# Nanobody substitutions against a ChrR-like cupin domain

The surface this nanobody covers is a patch of β-strands and loops, mixing charged and nonpolar side chains, on a ChrR-like cupin domain-containing protein from an unclassified Candidatus Rokubacteria bacterium.

Target sequence: MPADTPRSLFVDVAERPWQERRPGIHWKVLWEEGDRRAVLMRYAPGATIPRHRHLGDEQIFVLEGSVSDDAGTCTHGNYARRPPGCVHAVVSHDGALVLAIMTGATEPVEAVAPDG

Starting nanobody: EVQLVESGGGLVQAGGFLRLSCELRGSILSKAVIAWFRQAPGKEREFVAGMGSTTYYAEFVKGRFTISRDNAKSTVYLQMSSLKPEDTAIYFCARSDGGGTIFTPSDYDYWGRGTQVTVSS

Predicted structure:
Amino acid sequence: MPADTPRSLFVDVAERPWQERRPGIHWKVLWEEGDRRAVLMRYAPGATIPRHRHLGDEQIFVLEGSVSDDAGTCTHGNYARRPPGCVHAVVSHDGALVLAIMTGATEPVEAVAPDG
Amino acid sequence: EVQLVESGGGLVQAGGFLRLSCELRGSILSKAVIAWFRQAPGKEREFVAGMGSTTYYAEFVKGRFTISRDNAKSTVYLQMSSLKPEDTAIYFCARSDGGGTIFTPSDYDYWGRGTQVTVSS
Repeated sequence: MPADTPRSLFVDVAERPWQERRPGIHWKVLWEEGDRRAVLMRYAPGATIPRHRHLGDEQIFVLEGSVSDDAGTCTHGNYARRPPGCVHAVVSHDGALVLAIMTGATEPVEAVAPDG
Repeated sequence: EVQLVESGGGLVQAGGFLRLSCELRGSILSKAVIAWFRQAPGKEREFVAGMGSTTYYAEFVKGRFTISRDNAKSTVYLQMSSLKPEDTAIYFCARSDGGGTIFTPSDYDYWGRGTQVTVSS
């Protein structure tokens, strides 16, 4: 096979480090290219993400537990999509493990810059 | 892969103007959150201005700096006016994937090498 032929990427999830993104929310980056990424997200029970806007697309599949926003709850074995422009706050009452496929950034809504 | 390249720094007299540029490579600017931070000697890196779907400014800017972008050139600008000696610092461009507040260095995942701004009195 020519050396420049694209190949499958296999990821040993146990070898990837958990990174804390906010209190009670960690993720593992499975792969990342430009503005695209796949992450495994872990929510501690009661963990929240305050209101934020998606600048790109997010697709999630819930592996354990559930996550909720104003529009509903995505439980174990189910899928949810956050299209570009989606604004919501997320909570996981009992905790969750979620596979997320994302493009673009998220940004907080109604954020106030600190004094400086 | 993702790279941020700052330019436009230099030496300027108080009251002067500078325009800093930050080119984003390997990512789509219109889907990104980009910010400028600065670090004066002996001080912590501090938020100056940021841009996502809207713009954000530190209070000390007081309307003197304007952040903007040109998506076709994949470049974010910081137009600096009424410069003061206190604005002397290395200015860094940074990109956030999200998940934080956007106002602290820990909210940012990719950093440029910085460009020096020196404002003489």

All structures and binding effects described here come from a prediction model, not from experiments. Numbering runs sequentially along each chain, without an antibody scheme. Each round alters the binder and compares it with the incumbent, the best design so far.

## Round 1: Asp97Met

Predicted affinity increases with Asp97Met, which becomes the incumbent. In CDR3, Asp97 sits near the like-charged target Glu32. Methionine keeps the packing and backbone hydrogen bond with target Arg37, and relief of charge repulsion probably explains the gain. Binder Tyr56 also gains a hydrogen bond to target Glu107, although binder Asp109 now lies near Glu32.

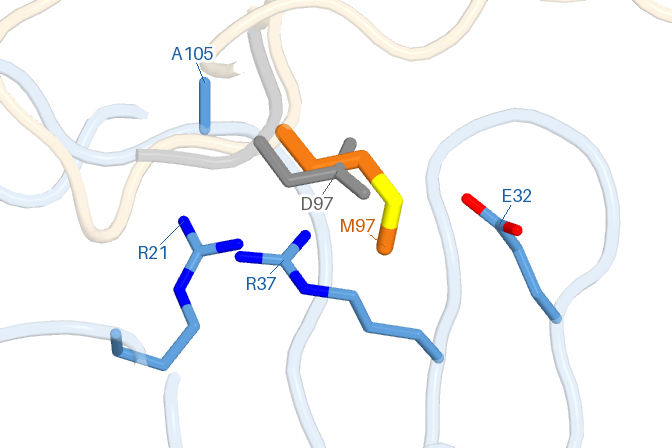
Asp97Met near target Arg21, Glu32, Arg37 and Ala105, with the old side chain gray, the new one orange and target residues blue. Here and below, any dashes link polar atoms that lie close in one sampled model; a bond that most other predictions lack is treated as absent in the text.

## Round 2: Glu59Ser

Glu59Ser leaves predicted binding essentially unchanged and is not kept. Neither side chain at this CDR2 position makes steady contact with the target.

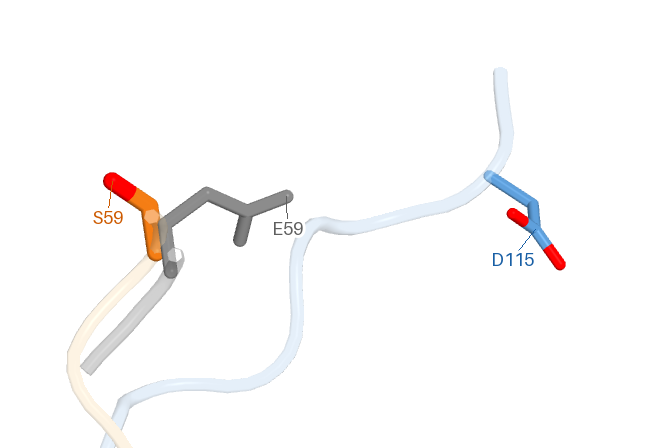
Glu59Ser with target Asp115.

## Round 3: Gly26His + Ile102Leu

With Gly26His + Ile102Leu, predicted affinity holds level, so the incumbent stays. CDR1 position 26 only grazes target Gly34 either way. In CDR3, leucine preserves isoleucine's nonpolar packing on target Pro108 and also reaches Glu107.

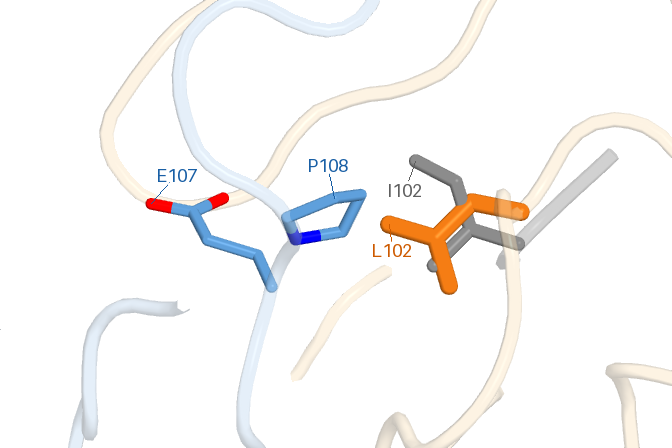
Ile102Leu beside target Glu107 and Pro108.

## Round 4: Ile28Ala

Ile28Ala makes no appreciable difference to predicted binding and is set aside. This CDR1 residue merely brushes target Asp35 before and after, so shortening it probably sacrifices little.

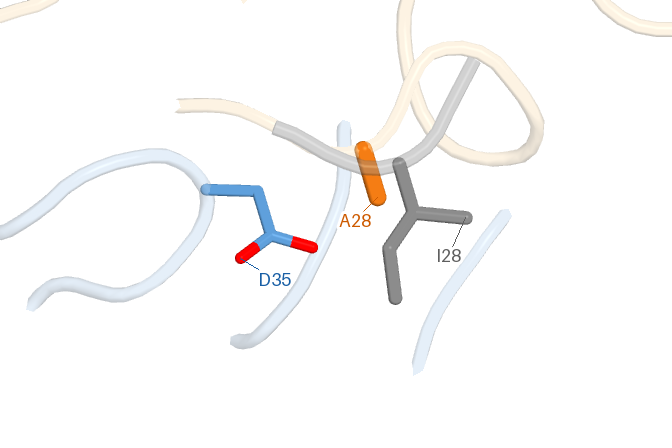
Ile28Ala near target Asp35.

## Round 5: Gly52Lys + Gly99Asp

Predicted binding is far weaker with Gly52Lys + Gly99Asp, and the pair is discarded. Gly52 in CDR2 skims target Leu55 and Glu107, while the backbone of Gly99 in CDR3 hydrogen-bonds to target Arg22 and Thr106. Either new charge might be poorly accommodated, but the variant has no reliable pose to show which.

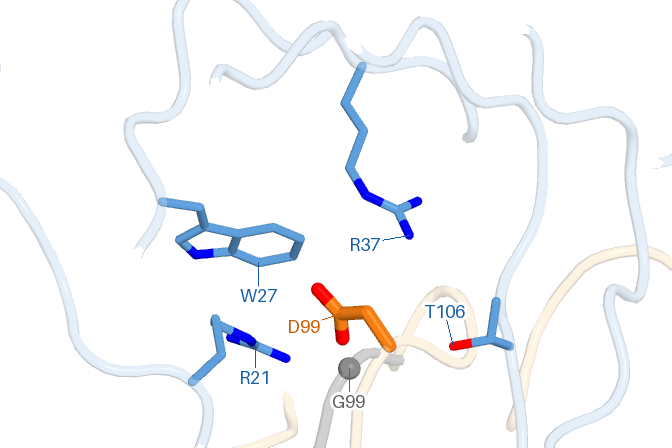
Gly99Asp laid onto the earlier pose, with target Arg21, Trp27, Arg37 and Thr106.

## Round 6: Val33Pro + Gly100Phe

Val33Pro + Gly100Phe is predicted to diminish binding sharply and is dropped. Val33 in CDR1 lightly touches target Leu55 and Ala105 through Glu107; Gly100 in CDR3 grazes target Arg21, Arg22 and Pro108. Proline restricts the backbone and phenylalanine adds bulk, so either could disturb a loop, but the model cannot place this variant with confidence.

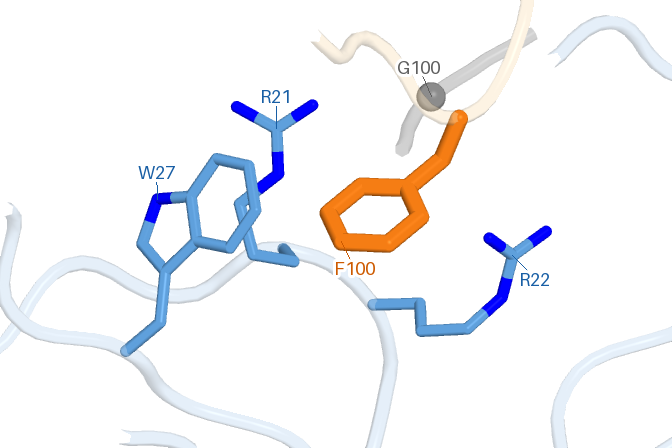
Gly100Phe superimposed on the earlier pose, with target Arg21, Arg22 and Trp27.

## Round 7: Ile28Arg + Asp109Tyr

The modelled interaction gets much weaker with Ile28Arg + Asp109Tyr, leaving the incumbent in place. Arginine might have paired with target Asp35, and tyrosine removes a CDR3 charge near target Glu32. Yet no dependable pose emerges, and the old contacts do not explain the loss.

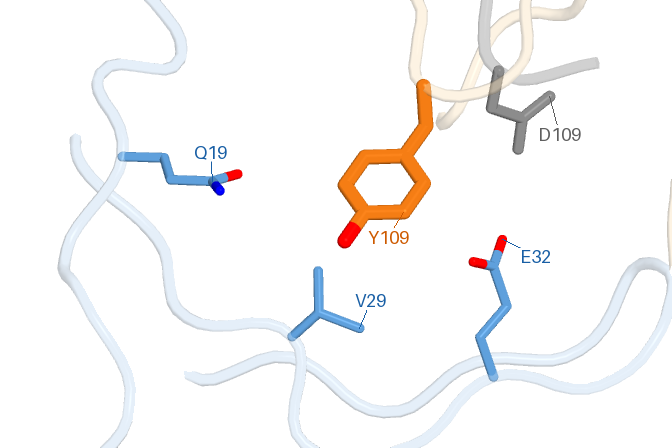
Asp109Tyr with target Gln19, Val29 and Glu32.

## Round 8: Gly98Asn

Predicted affinity stays about the same with Gly98Asn, which is not adopted. This CDR3 position trades a backbone hydrogen bond to target Arg21 for packing on Trp27 and a hydrogen bond to Arg37. Binder Phe47 also loses its packing on target Ala113, so gains and losses may cancel.

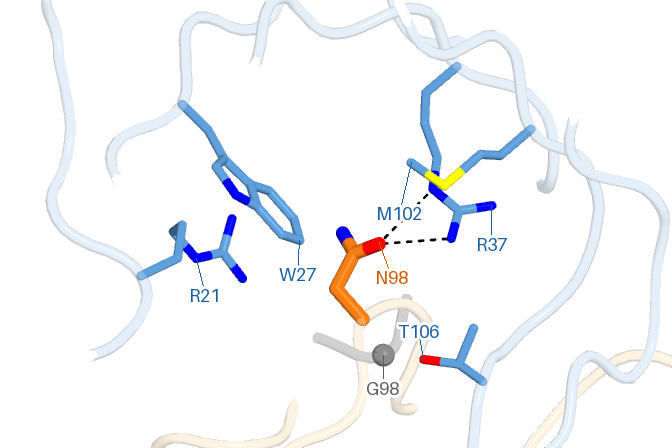
Gly98Asn among target Arg21, Trp27, Arg37, Met102 and Thr106.

## Round 9: Phe103Tyr + Tyr110Leu

Phe103Tyr + Tyr110Leu, both in CDR3, has little effect on predicted binding and is not retained. Either ring at 103 lies against target Ala111 through Pro114, a nonpolar stretch suited to an aromatic face. Leu110 gives up only a marginal contact with target Glu32.

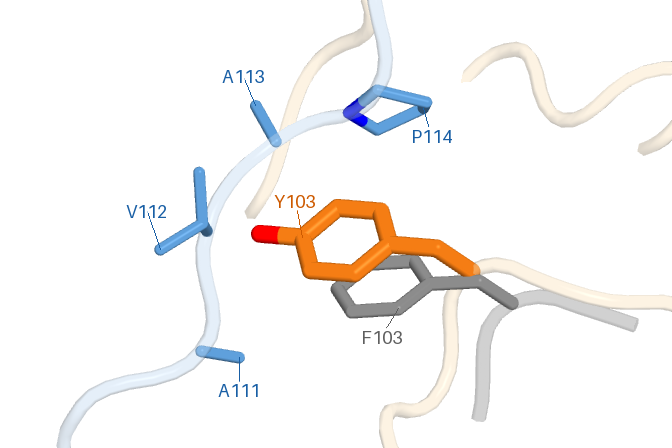
Phe103Tyr against target Ala111, Val112, Ala113 and Pro114.

## Round 10: Tyr57Ile

The modelled interaction is about as strong with Tyr57Ile, and the incumbent stands. Both side chains at this CDR2 position scarcely reach target Ala113.

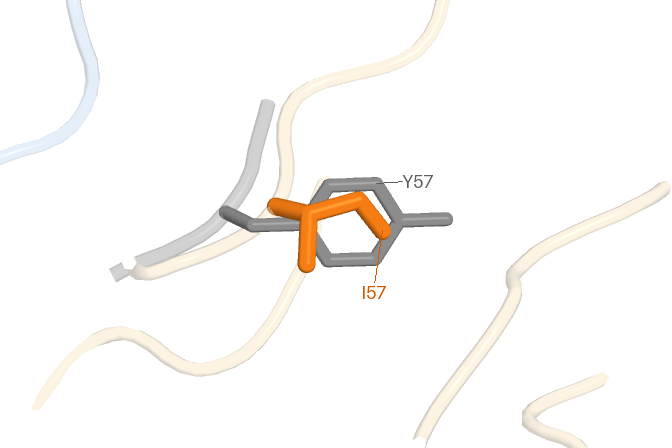
Tyr57Ile, with no target residue close enough to draw.

## Round 11: Lys31Leu + Pro105Ala

Lys31Leu + Pro105Ala is predicted to boost binding and becomes the incumbent. CDR1 position 31 keeps its main-chain hydrogen bond with target Ala105, while its packing shifts from target Thr103 to Asp35 and Gly104. Binder Arg95 gains a salt bridge to Asp35. Binder position 105 has no steady target contact but could influence CDR3's shape, so the credit belongs to the pair.

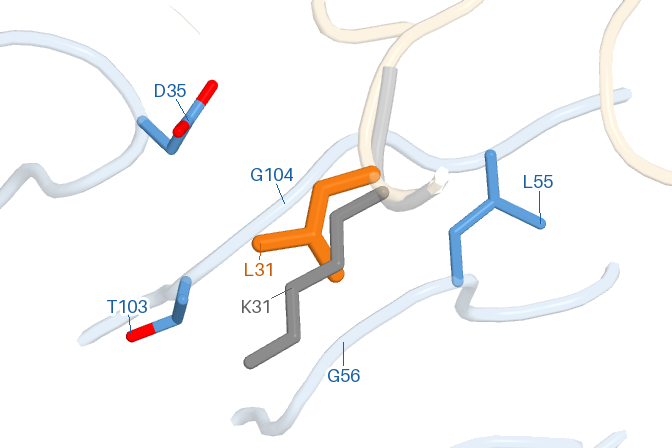
Lys31Leu with target Asp35, Leu55, Gly56, Thr103 and Gly104.

## Round 12: Leu31Arg + Phe103Tyr

Predicted binding barely moves with Leu31Arg + Phe103Tyr, so neither is kept. Arg31 replaces leucine's packing with a salt bridge to target Asp35, but binder Ser27 and Ile28 lose their hydrogen bonds to that residue. Tyr103 exchanges packing on target Pro114 for a hydrogen bond to the Ala113 backbone. These trades appear to balance.

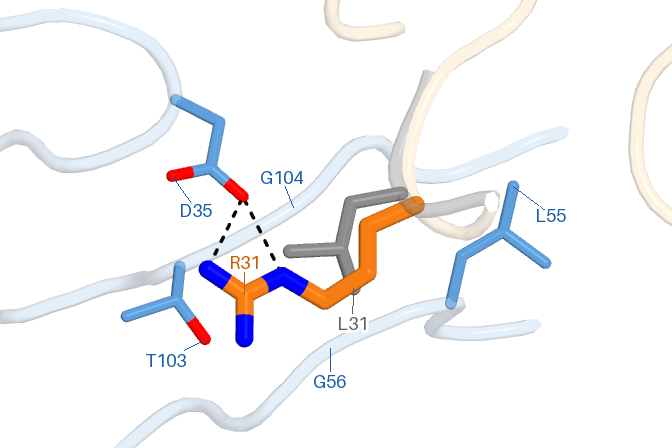
Leu31Arg with target Asp35, Leu55, Gly56, Thr103 and Gly104.

## Round 13: Met97Asp

Predicted affinity decreases steeply with Met97Asp, and methionine stays. Met97 now packs on target Asp35, Arg37, Gly104 and Ala105. The reversion yields no trustworthy pose, but it plausibly forfeits that packing and returns a negative charge to the vicinity of target Glu32 and Asp35.

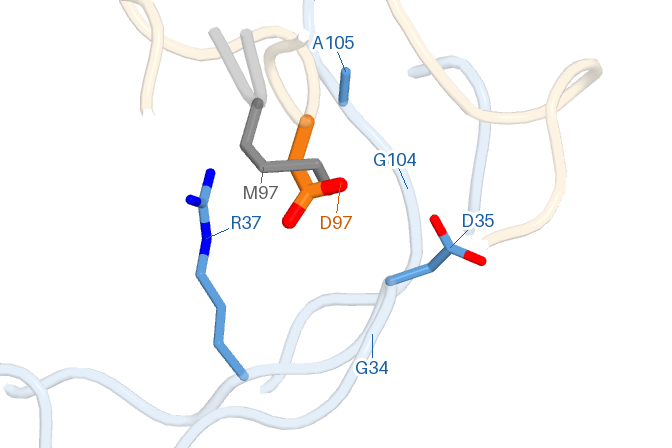
Met97Asp laid onto the earlier pose, with target Gly34, Asp35, Arg37, Gly104 and Ala105.

## Round 14: Gly99Tyr

The modelled interaction gets stronger with Gly99Tyr, the new incumbent. The backbone hydrogen bonds to target Arg22 and Thr106 persist, and the ring packs among target Trp27, Met41, Ile49, His52, His54, Met102 and Thr106, with a hydrogen bond to Glu58. Tyrosine seems to fill a pocket that glycine leaves empty, matching aromatic and nonpolar walls with its ring and a carboxylate with its hydroxyl. That carboxylate could also have disfavored Asp99 earlier.

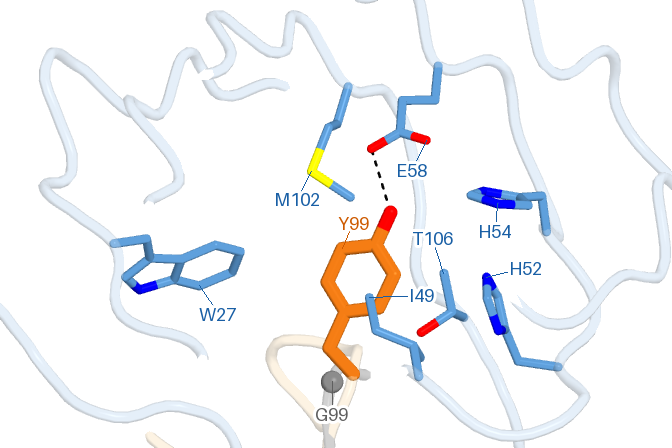
Gly99Tyr among target Trp27, Ile49, His52, His54, Glu58, Met102 and Thr106.

## Round 15: Ser96Lys + Met97Glu

Ser96Lys + Met97Glu makes predicted binding much weaker and is rejected. In CDR3, Ser96 only brushes target Ala105, whereas Met97 packs on target Arg21 and Trp27. The variant's pose is uncertain. The loss fits an acid being unfavorable at 97, though the lysine may contribute.

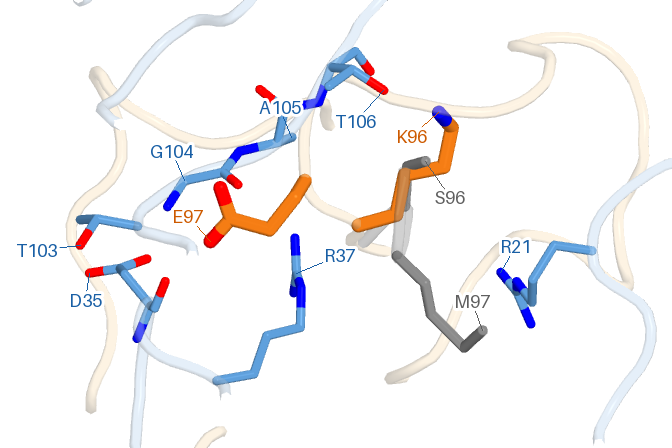
Ser96Lys + Met97Glu overlaid on the earlier pose, with target Arg21, Asp35, Arg37 and Thr103 through Thr106.

## Round 16: Ser30Tyr + Leu31Ile

Ser30Tyr + Leu31Ile leaves predicted affinity about level and is not carried forward. In CDR1, Tyr30 loses serine's faint contact with target Leu55. Ile31 keeps the packing on target Asp35 and the main-chain bond to Ala105, adding Leu55 and Gly104 contacts without evident benefit.

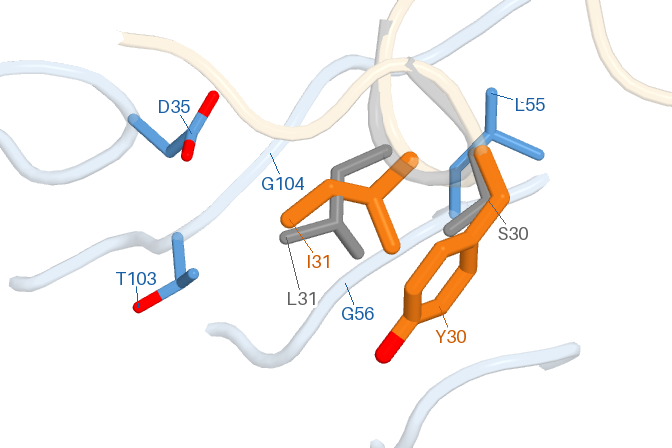
Ser30Tyr + Leu31Ile with target Asp35, Leu55, Gly56, Thr103 and Gly104.

## Round 17: Ile102Thr

Predicted affinity decreases with Ile102Thr, so isoleucine remains. The smaller, more polar threonine loses the packing on target Pro108 that isoleucine and leucine both provide. Binder Met97 also loses contact with target Trp27, and binder Tyr99 with Arg22 and His52, suggesting that position 102 helps seat CDR3.

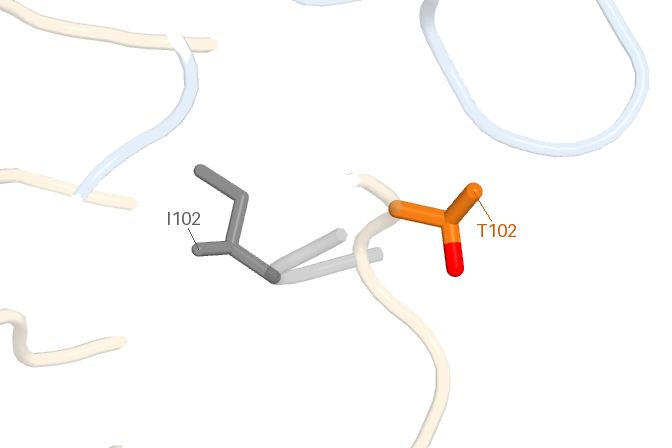
Ile102Thr, with the old binder laid onto the new pose and no target residue close enough to draw.

## Round 18: Val33Phe + Arg95Tyr

Predicted binding is stronger with Val33Phe + Arg95Tyr, which takes over as incumbent. Position 33 shifts its packing from target Ala105 to Glu107, on which binder Tyr56 now packs too. In CDR3, Tyr95 gives up arginine's salt bridges to target Glu32 and Asp35 and its hydrogen bond to Gly34, but escapes the like-charged Arg37. New packing and reduced repulsion may outweigh the lost bonds, though neither substitution is tested alone.

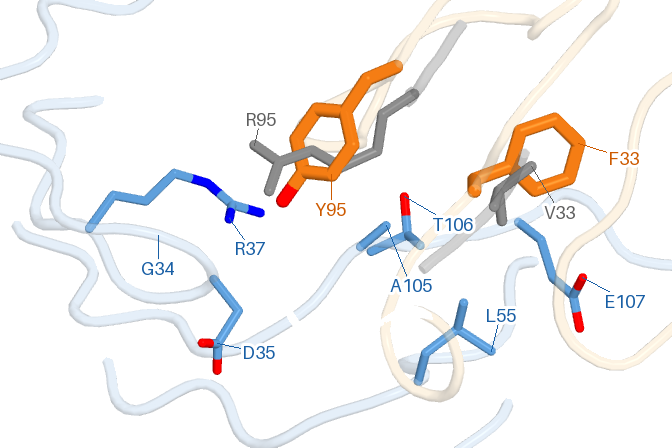
Val33Phe + Arg95Tyr with target Gly34, Asp35, Arg37, Leu55 and Ala105 through Glu107.

## Round 19: Ala32Pro + Gly100Glu

Ala32Pro + Gly100Glu is predicted to diminish binding greatly and is discarded. Glu100 forms a salt bridge with target Arg21 but loses glycine's backbone hydrogen bond to Arg22. Pro32 in CDR1 no longer grazes target Ala105, and hydrogen bonds vanish between binder Leu31 and Ala105 and between binder Tyr56 and target Glu107. Proline may distort CDR1, but the two effects cannot be separated.

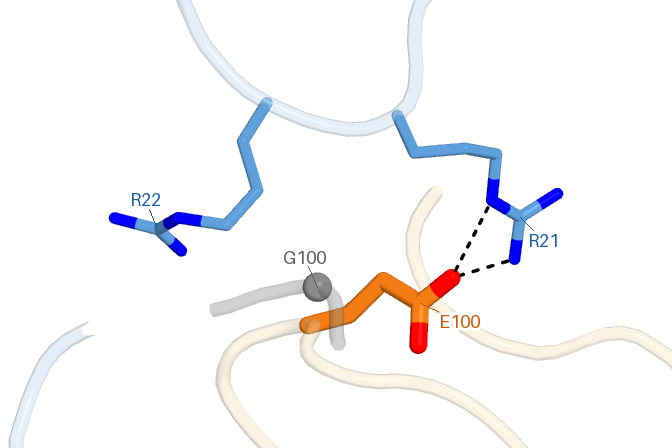
Gly100Glu near target Arg21 and Arg22.

## The resulting design

The best design overall is the round 18 incumbent, carrying Lys31Leu + Val33Phe + Arg95Tyr + Asp97Met + Gly99Tyr + Pro105Ala. Its predicted binding is far stronger than the starting nanobody's, and its interface is modelled with confidence.

Final sequence: EVQLVESGGGLVQAGGFLRLSCELRGSILSLAFIAWFRQAPGKEREFVAGMGSTTYYAEFVKGRFTISRDNAKSTVYLQMSSLKPEDTAIYFCAYSMGYGTIFTASDYDYWGRGTQVTVSS

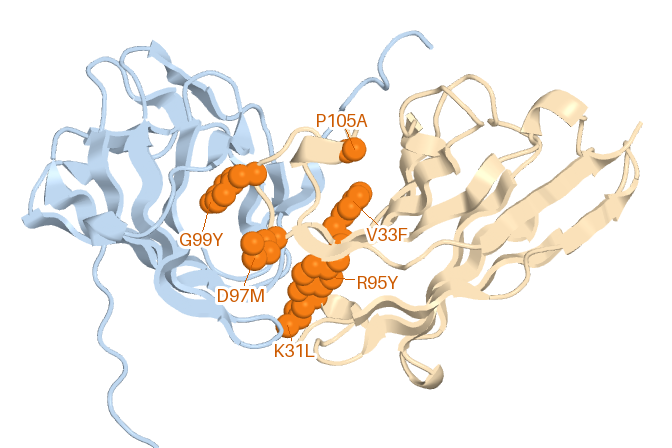
The final complex, with the target pale blue, the binder pale orange and side chains that differ from the start as orange spheres.

## What this target wants from a binder

The predictions favor an interface centered on CDR3. Binder position 99 suits tyrosine, filling the pocket around target Trp27, His52 and Glu58. Position 97 suits uncharged, flexible methionine against target Trp27 and Arg37. Position 102 calls for isoleucine or leucine on target Pro108, and 103 accepts phenylalanine or tyrosine along target Ala111 through Pro114.

In support, binder Ser53, Thr54 and Tyr56 hydrogen-bond to target Glu107, binder Asp109 pairs with target Arg21, and binder Tyr110 bonds to target Glu32. Position 31 holds target Ala105 through its backbone and tolerates leucine, isoleucine or arginine. Phe33 and Tyr95 are favored as a pair.

The predictions argue against an acid at 97 and threonine at 102. More tentatively, because they appear only in pairs, they disfavor proline at 32 or 33, replacing Gly100, and the Gly52Lys + Gly99Asp and Ile28Arg + Asp109Tyr combinations. Well-fitted packing with preserved backbone hydrogen bonds is expected to serve better here than added salt bridges.